The target is thymidylate kinase from Photobacterium, possibly just one domain of it. The site spans strands and neighbouring loops and helices, mixing charged and hydrophobic side chains. The binder is an antibody Fv.

Target: MVLSECRQLMSQHSFVEARLVHDFLSAGWSIHFIDYEGNDVPLTDTYGIPCSFDSLKQAEDQVNQVGECPVRIDSLFRFAER

Starting binder: VH: EVQLQESGAELMKPGASVKISCKATGYPVTLYDMEWIKQRPGHSLEWIGEINPFYNVIYYNEKVKGKVTFTADASSNTAYMQLSSLTSEDSAVYYCARQDLYIDYWGQGTTLTVSS VL: DIELTQSPATLSVTPGDSVSLSCRASQSVVGNLHWYQQKSHESPRLLIKYANRLMSGIPSRFSGSGSGTDFTLSINSVETEDFGVYFCQQGWKLPLTFGGGTKLDIK

This is the structural model for those sequences.
Amino acid sequence: MVLSECRQLMSQHSFVEARLVHDFLSAGWSIHFIDYEGNDVPLTDTYGIPCSFDSLKQAEDQVNQVGECPVRIDSLFRFAER
Amino acid sequence: EVQLQESGAELMKPGASVKISCKATGYPVTLYDMEWIKQRPGHSLEWIGEINPFYNVIYYNEKVKGKVTFTADASSNTAYMQLSSLTSEDSAVYYCARQDLYIDYWGQGTTLTVSS
Amino acid sequence: DIELTQSPATLSVTPGDSVSLSCRASQSVVGNLHWYQQKSHESPRLLIKYANRLMSGIPSRFSGSGSGTDFTLSINSVETEDFGVYFCQQGWKLPLTFGGGTKLDIK
């Protein structure tokens, strides 16, 4: 979901949490918003490719530009187990 | 079955240090954040802080900074909280609790008594 | 820090009564407000997540409502097993904070 759509959903209080997910192979960070139904909503470019950030701080700063919500660092393998 | 099993009650003297353990069963301790919470009679439950055990990312409540140290050991599947320079204000029940969007499981609590 | 103020501090009721417990936040927590039950000599038990979402295995006589700053836990037809202390907790901002609790006593 692109930035403008994430901002719209954030303004509607649709997200319970933003998860910062590390990609071990690329050493980059991605942003996954979780809604009240437990759905995973990745921040992507216009082609649906997840946005990647070089540092945890850059990822956190990007979440703050979307809006205010709790931010947590996800464990490296949690999505792979689910 | 997810279970958090804390170490037994402690009787300590002022100025000492204590290390409370929280053993996770039913899941790898590295998969979820671990919260630590203090409960004293006559006071609100107090959040001490949290650890992400995979990345060792730690947040302490500012009120306890310098008092508390969190660690975790993946091989024993156990999280730890160390309290230093104990005073009577540290007498309380201490809980570990698992965080997954919300706090879903609690340890049984460790009673710490600090007396002269 | 976000303060949570619970009222009343103590509520004495007879089994079969219906009750409402209040939790008020010093600033908006949106919907990130959770309710716990703690019985004597036990650890807290999560009843309701995100203001109004009943946890699996919790009796349907428990319900929650509210958003922003004002939240309510309701127990329809209190049973003897419901006596204990009830806490609200916000997860919106660090530090996580808890209300002072409401003790539900037998009259």

Numbering is sequential along each chain. H: and L: mark the binder's heavy and light chains; unprefixed residues are the target's. All structures and binding changes here are computed, not measured. Each mutant is compared with the parent sequence, the best design so far.

## Mutant 1

H:N52 hydrogen-bonds to the I73 backbone, and H:D100 forms salt bridges with R19, R78 and R82. Are H:N52K and H:D100N tolerated without loss of affinity?

Result: No, predicted affinity falls sharply, and no reliable pose emerges. Adding a positive charge and removing a negative one may be too much near these arginines.

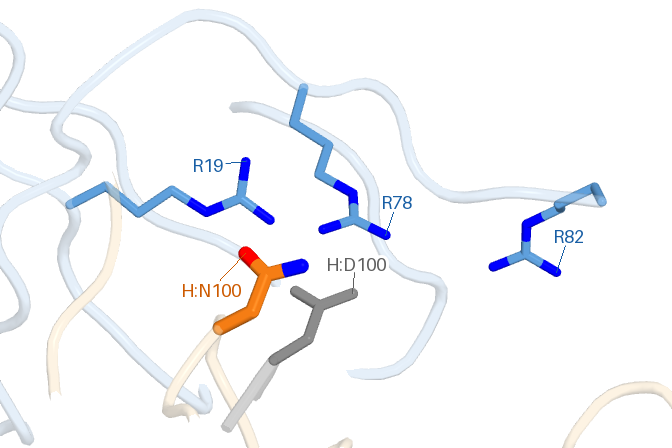
H:D100N with R19, R78 and R82 (old side chain gray, new orange, target residues blue). Throughout, dashed lines are the polar contacts of just the one model drawn; the description keeps to bonds found in a majority of the models.

## Mutant 2

H:Q99 lies against R72, and L:Y50 against V16 and Y36. Is the H:Q99I, L:Y50F mutant worse at binding than the parent sequence?

Result: No, it is predicted to be better, and both mutations are kept. Those contacts persist, while H:L101 gains packing with V16 and L:K93 with E68. Less polar side chains may be easier to bury here.

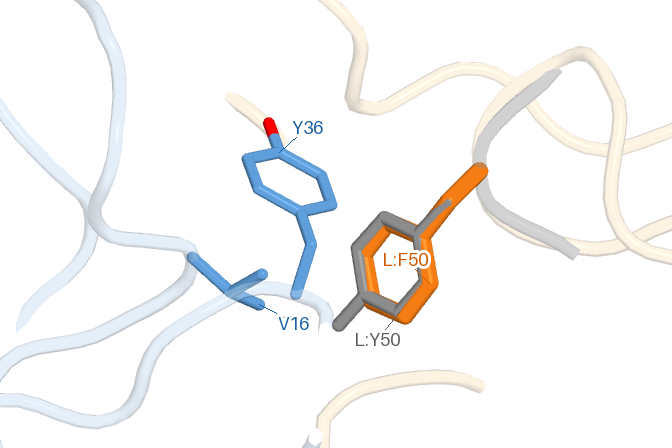
L:Y50F with V16 and Y36.

## Mutant 3

H:F54 rests on L76 and F77, and H:I99 on R72. How do H:F54M and H:I99E rate as changes to binding?

Result: Most likely very harmful, by prediction. The glutamate pairs with R72, but methionine touches S75 instead, and H:L101 leaves V16. Lost hydrophobic packing probably outweighs the salt bridge.

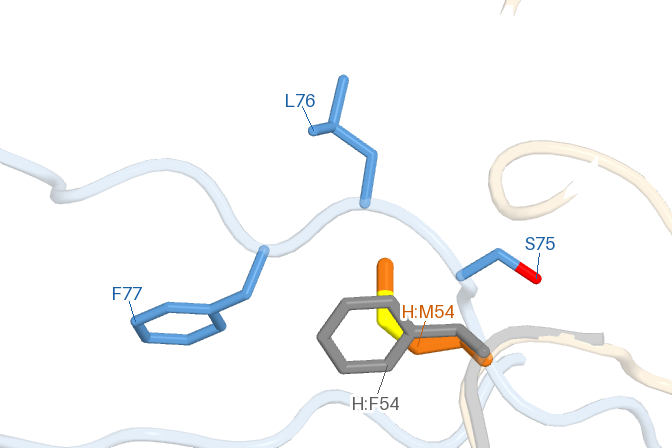
H:F54M with S75, L76 and F77.

## Mutant 4

H:I99 contacts R72, while L:W92 covers E68, C69 and P70. Does affinity withstand H:I99E with L:W92R?

Result: No, the predicted loss is large. Arginine keeps P70 and hydrogen-bonds to the E68 backbone but loses C69. The glutamate sits near like-charged E17, and H:L101 again leaves V16. Both H:I99E mutants fare badly, suggesting acid is unwelcome there.

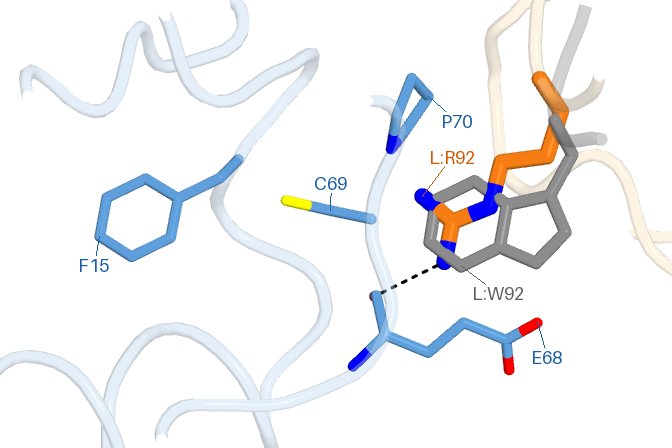
L:W92R with E68, C69 and P70.

## Mutant 5

H:N52 bonds to the I73 backbone, and H:D100 pairs with R19 and R78. Do H:N52D and H:D100E make a worse binder?

Result: Yes, predicted binding is weaker. H:D52 pairs with R78, and H:E100 with R19 and R82, but H:E35 loses R72, H:Y55 loses W29 and H:V57 loses I73. The new charge pairs seem to come at their neighbours' expense.

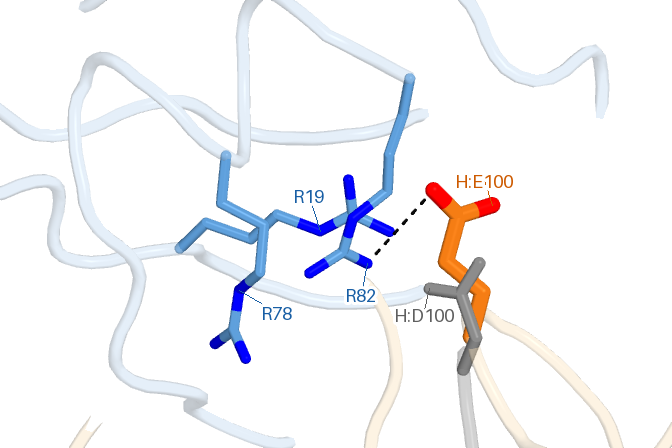
H:D100E with R19, R78 and R82.

## Mutant 6

H:Y55 sits against W29 and I73, while L:L96 has no consistent contact. How would you rate H:Y55F with L:L96Y?

Result: Most likely beneficial, by prediction, and both are carried forward. Phenylalanine adds H22 to its contacts, and tyrosine hydrogen-bonds to R72, although H:E35 loses its salt bridge there. Tyrosine's reach and phenylalanine's nonpolar ring could each help.

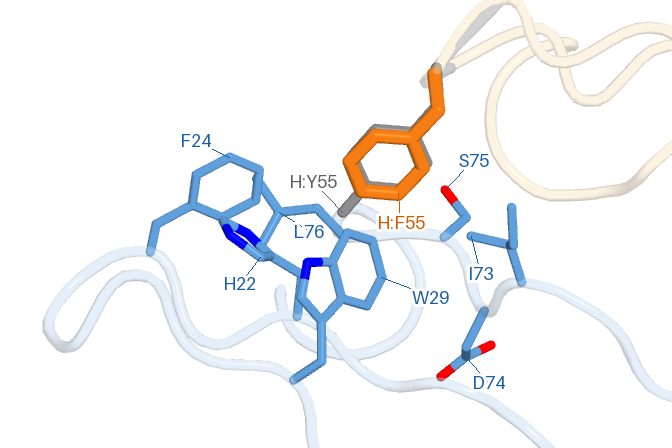
H:Y55F with H22, W29 and I73.

## Mutant 7

H:N52 bonds to the I73 backbone, and L:F50 contacts V16 and Y36. Are H:N52V and L:F50Y tolerated?

Result: No, predicted affinity drops steeply, with no dependable pose. Tyrosine was accommodated in the starting design, so suspicion falls on valine, which is branched and cannot replace the hydrogen bond.

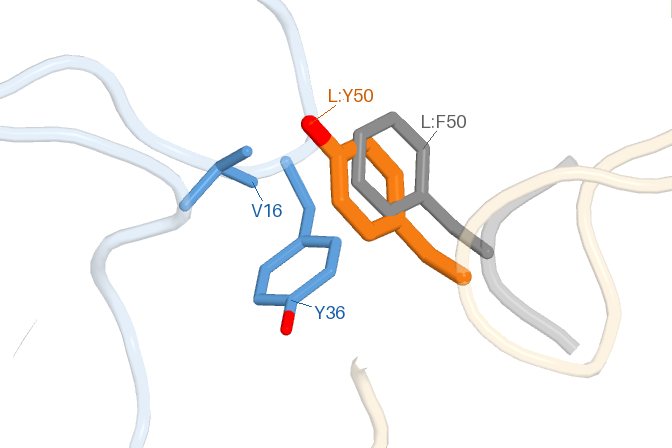
L:F50Y, laid onto the parent's pose, with V16 and Y36.

## Mutant 8

The H:T30 backbone bonds to S75, and H:D33 forms a salt bridge with R72. Is the H:T30V, H:D33R mutant a poorer binder?

Result: No, it is predicted to be about equivalent, and the parent sequence stays. Valine makes no lasting contact. Arginine sits near like-charged R72 but pairs with E17, which may compensate.

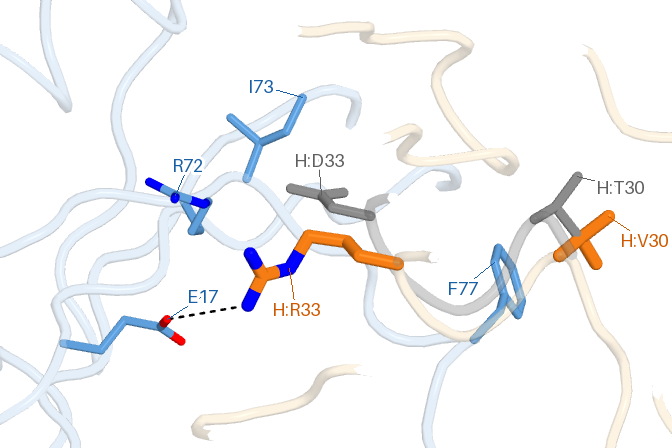
H:D33R and H:T30V with E17, R72, I73 and F77.

## Mutant 9

H:N52 bonds to the I73 backbone, and H:D100 pairs with R19 and R78. How do H:N52M and H:D100N rate?

Result: Most likely beneficial, by prediction, and both are kept. Methionine only grazes R72, while asparagine hydrogen-bonds to R19. The H:T30 backbone gains a bond to R78, and H:L31 and H:Y32 engage R82, so CDR-H1 may be settling better. Mutant 1 also carried H:D100N, suggesting lysine was the trouble there, though the parents differ.

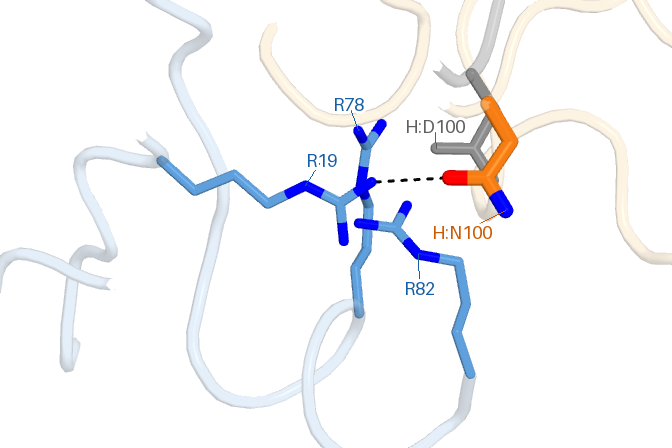
H:D100N with R19, R78 and R82.

## Mutant 10

L:G31 brushes Y36, while L:R53 lies against Y36 and pairs with E37. Is affinity preserved with L:G31R and L:R53A?

Result: Yes, predicted affinity is about unchanged, and the parent sequence stays. Alanine loses both contacts, but the new arginine leans on Y36, perhaps offsetting the loss.

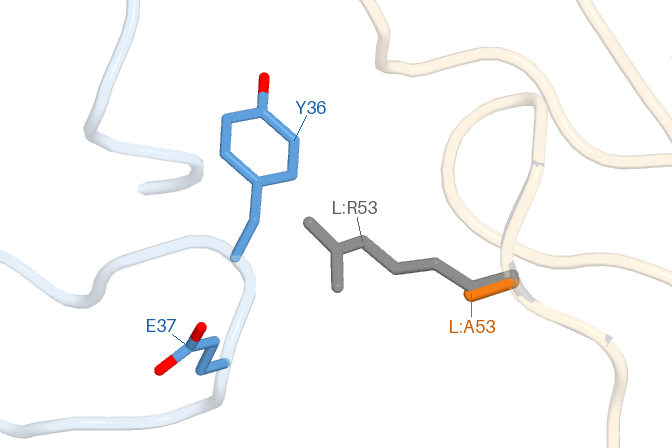
L:R53A with Y36 and E37.

## Mutant 11

H:L31 contacts R78, E81 and R82, with backbone bonds to the arginines, and H:N100 bonds to R19. Do H:L31F and H:N100D worsen binding?

Result: Yes, it is predicted to weaken. Aspartate pairs with R19 and R82. The new ring gives up R78 and touches F77, which H:F54 loses. It may be crowding its neighbour.

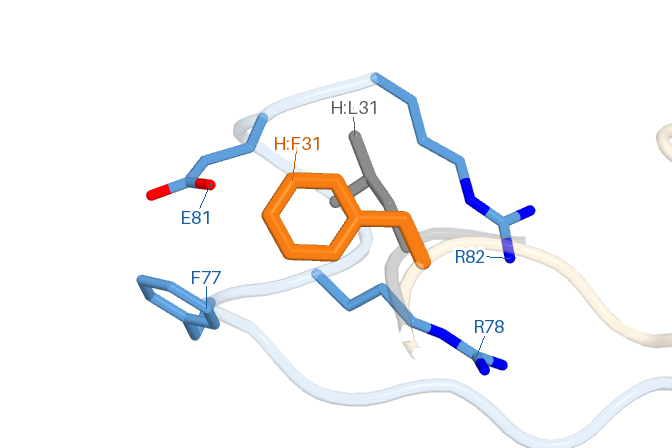
H:L31F with F77, R78, E81 and R82.

## Mutant 12

H:Y32 rests on R82, and H:I99 skims R72. How would you rate H:Y32N with H:I99S?

Result: Most likely very harmful, as the prediction finds no convincing pose. Small polar replacements may remove both packing against R82 and support for the binder's loops.

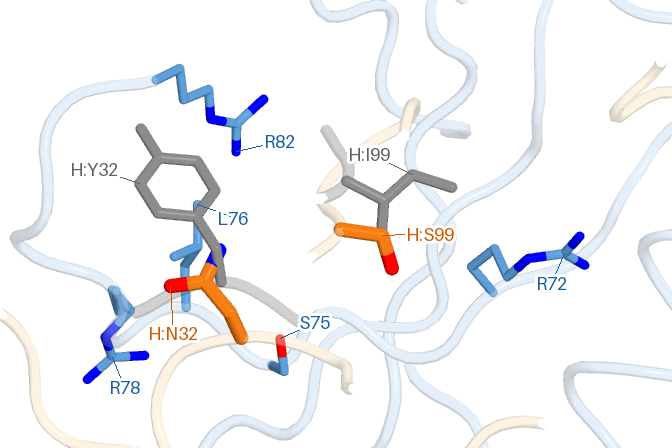
H:Y32N and H:I99S with R72, R78 and R82.

## Mutant 13

H:D33 forms salt bridges with R72 and R78, and H:E50 with R72. Are H:D33G and H:E50M tolerated?

Result: No, predicted affinity falls sharply, and the pose becomes uncertain. Removing both acids probably leaves R72 poorly compensated. Mutant 8 managed without H:D33, but it retained H:E50 and gained a pairing with E17.

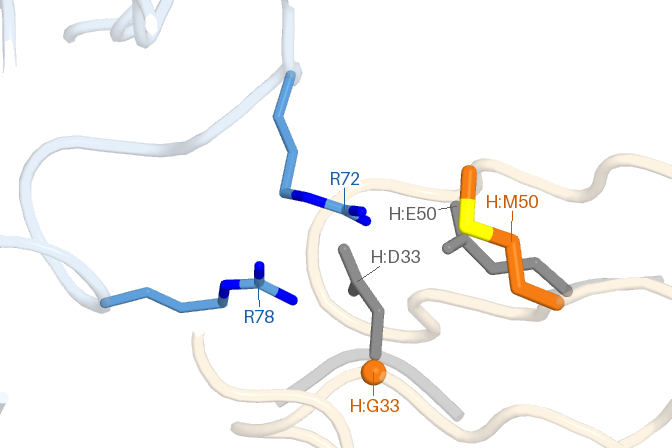
H:D33G and H:E50M, laid onto the parent's pose, with R72 and R78.

## Mutant 14

H:F55 lies along I73, D74 and S75, and H:N100 bonds to R19. Is the H:F55L, H:N100R mutant worse at binding?

Result: Yes, it is predicted to be much worse. Leucine retains only I73, and CDR-H1 loses contacts with R78 and R82. The arginine's backbone bonds to R19, but its charge sits near R19, R78 and R82, making repulsion a likely contributor.

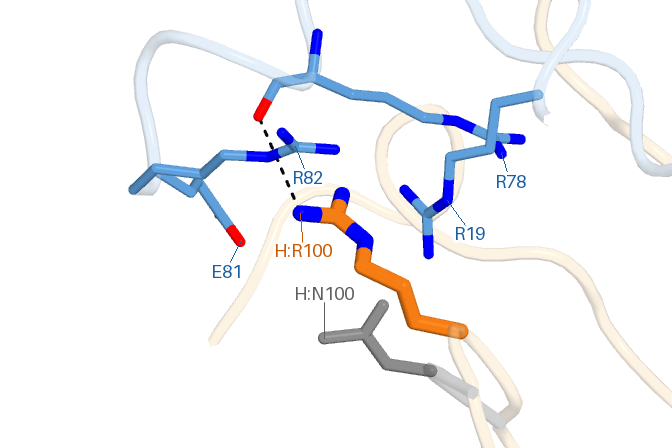
H:N100R with R19, R78 and R82.

## Mutant 15

H:I99 grazes R72, to which L:Y96 hydrogen-bonds. How do H:I99P and L:Y96N rate?

Result: Most likely very harmful, with no trustworthy pose predicted. Proline may distort CDR-H3, and asparagine may be too short to reach R72.

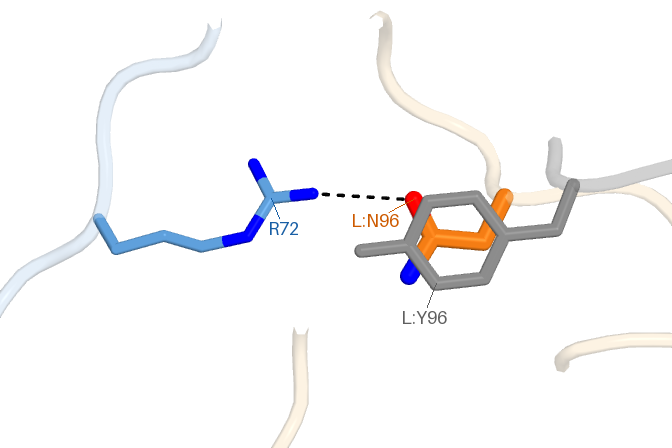
L:Y96N with R72.

## Mutant 16

H:F54 nestles among F24, S75, F77 and R78, while H:I99 skims R72. Does affinity withstand H:F54N with H:I99L?

Result: No, the predicted loss is large. Leucine contacts R72, but asparagine finds no stable partner. H:L31 and H:Y32 lose contacts with R82, and H:D33 with R78. The missing ring is a plausible cause, though leucine may share the blame.

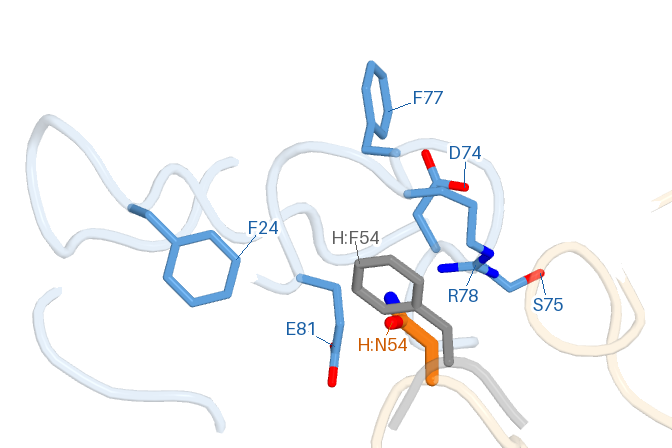
H:F54N with F24, S75, F77 and R78.

## The overall best

Mutant 9 is the best design, predicted to bind far better than the start and with a confidently modelled interface. It carries H:N52M, H:Y55F, H:Q99I, H:D100N, L:Y50F and L:L96Y.

Final binder: VH: EVQLQESGAELMKPGASVKISCKATGYPVTLYDMEWIKQRPGHSLEWIGEIMPFFNVIYYNEKVKGKVTFTADASSNTAYMQLSSLTSEDSAVYYCARINLYIDYWGQGTTLTVSS VL: DIELTQSPATLSVTPGDSVSLSCRASQSVVGNLHWYQQKSHESPRLLIKFANRLMSGIPSRFSGSGSGTDFTLSINSVETEDFGVYFCQQGWKLPYTFGGGTKLDIK

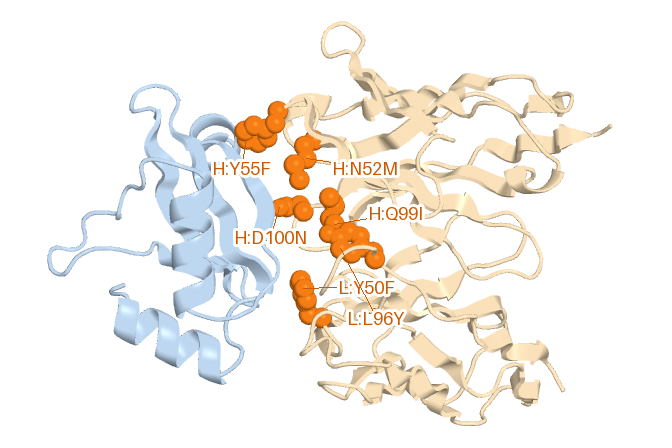
The final complex, with the target pale blue, the binder pale orange and the changed side chains as orange spheres.

## What this target wants

Because mutations came in pairs, individual preferences are inferences. The predictions favor acids at H:33 and H:50 facing R72, with tyrosine at L:96 bonding to it. They favor aromatic packing: H:F54 by F24 and F77, H:F55 along I73 to S75, H:Y32 on R82, L:F50 on V16 and Y36, and L:W92 over E68 to P70. Leucines at H:31 and H:101 cover the helix around E81 and the strands around V16 and I34, respectively.

Isoleucine is favored at H:99, and methionine at H:52 together with neutral asparagine at H:100, although their sparse direct contacts do not fully explain why. H:T30 and L:R53 appear more negotiable.

The predictions argue against positive charge at H:52 or H:100, acid at H:99, removing H:D33 and H:E50 together, and replacing the interface's aromatic rings. Extra salt bridges are not enough when the surrounding packing suffers.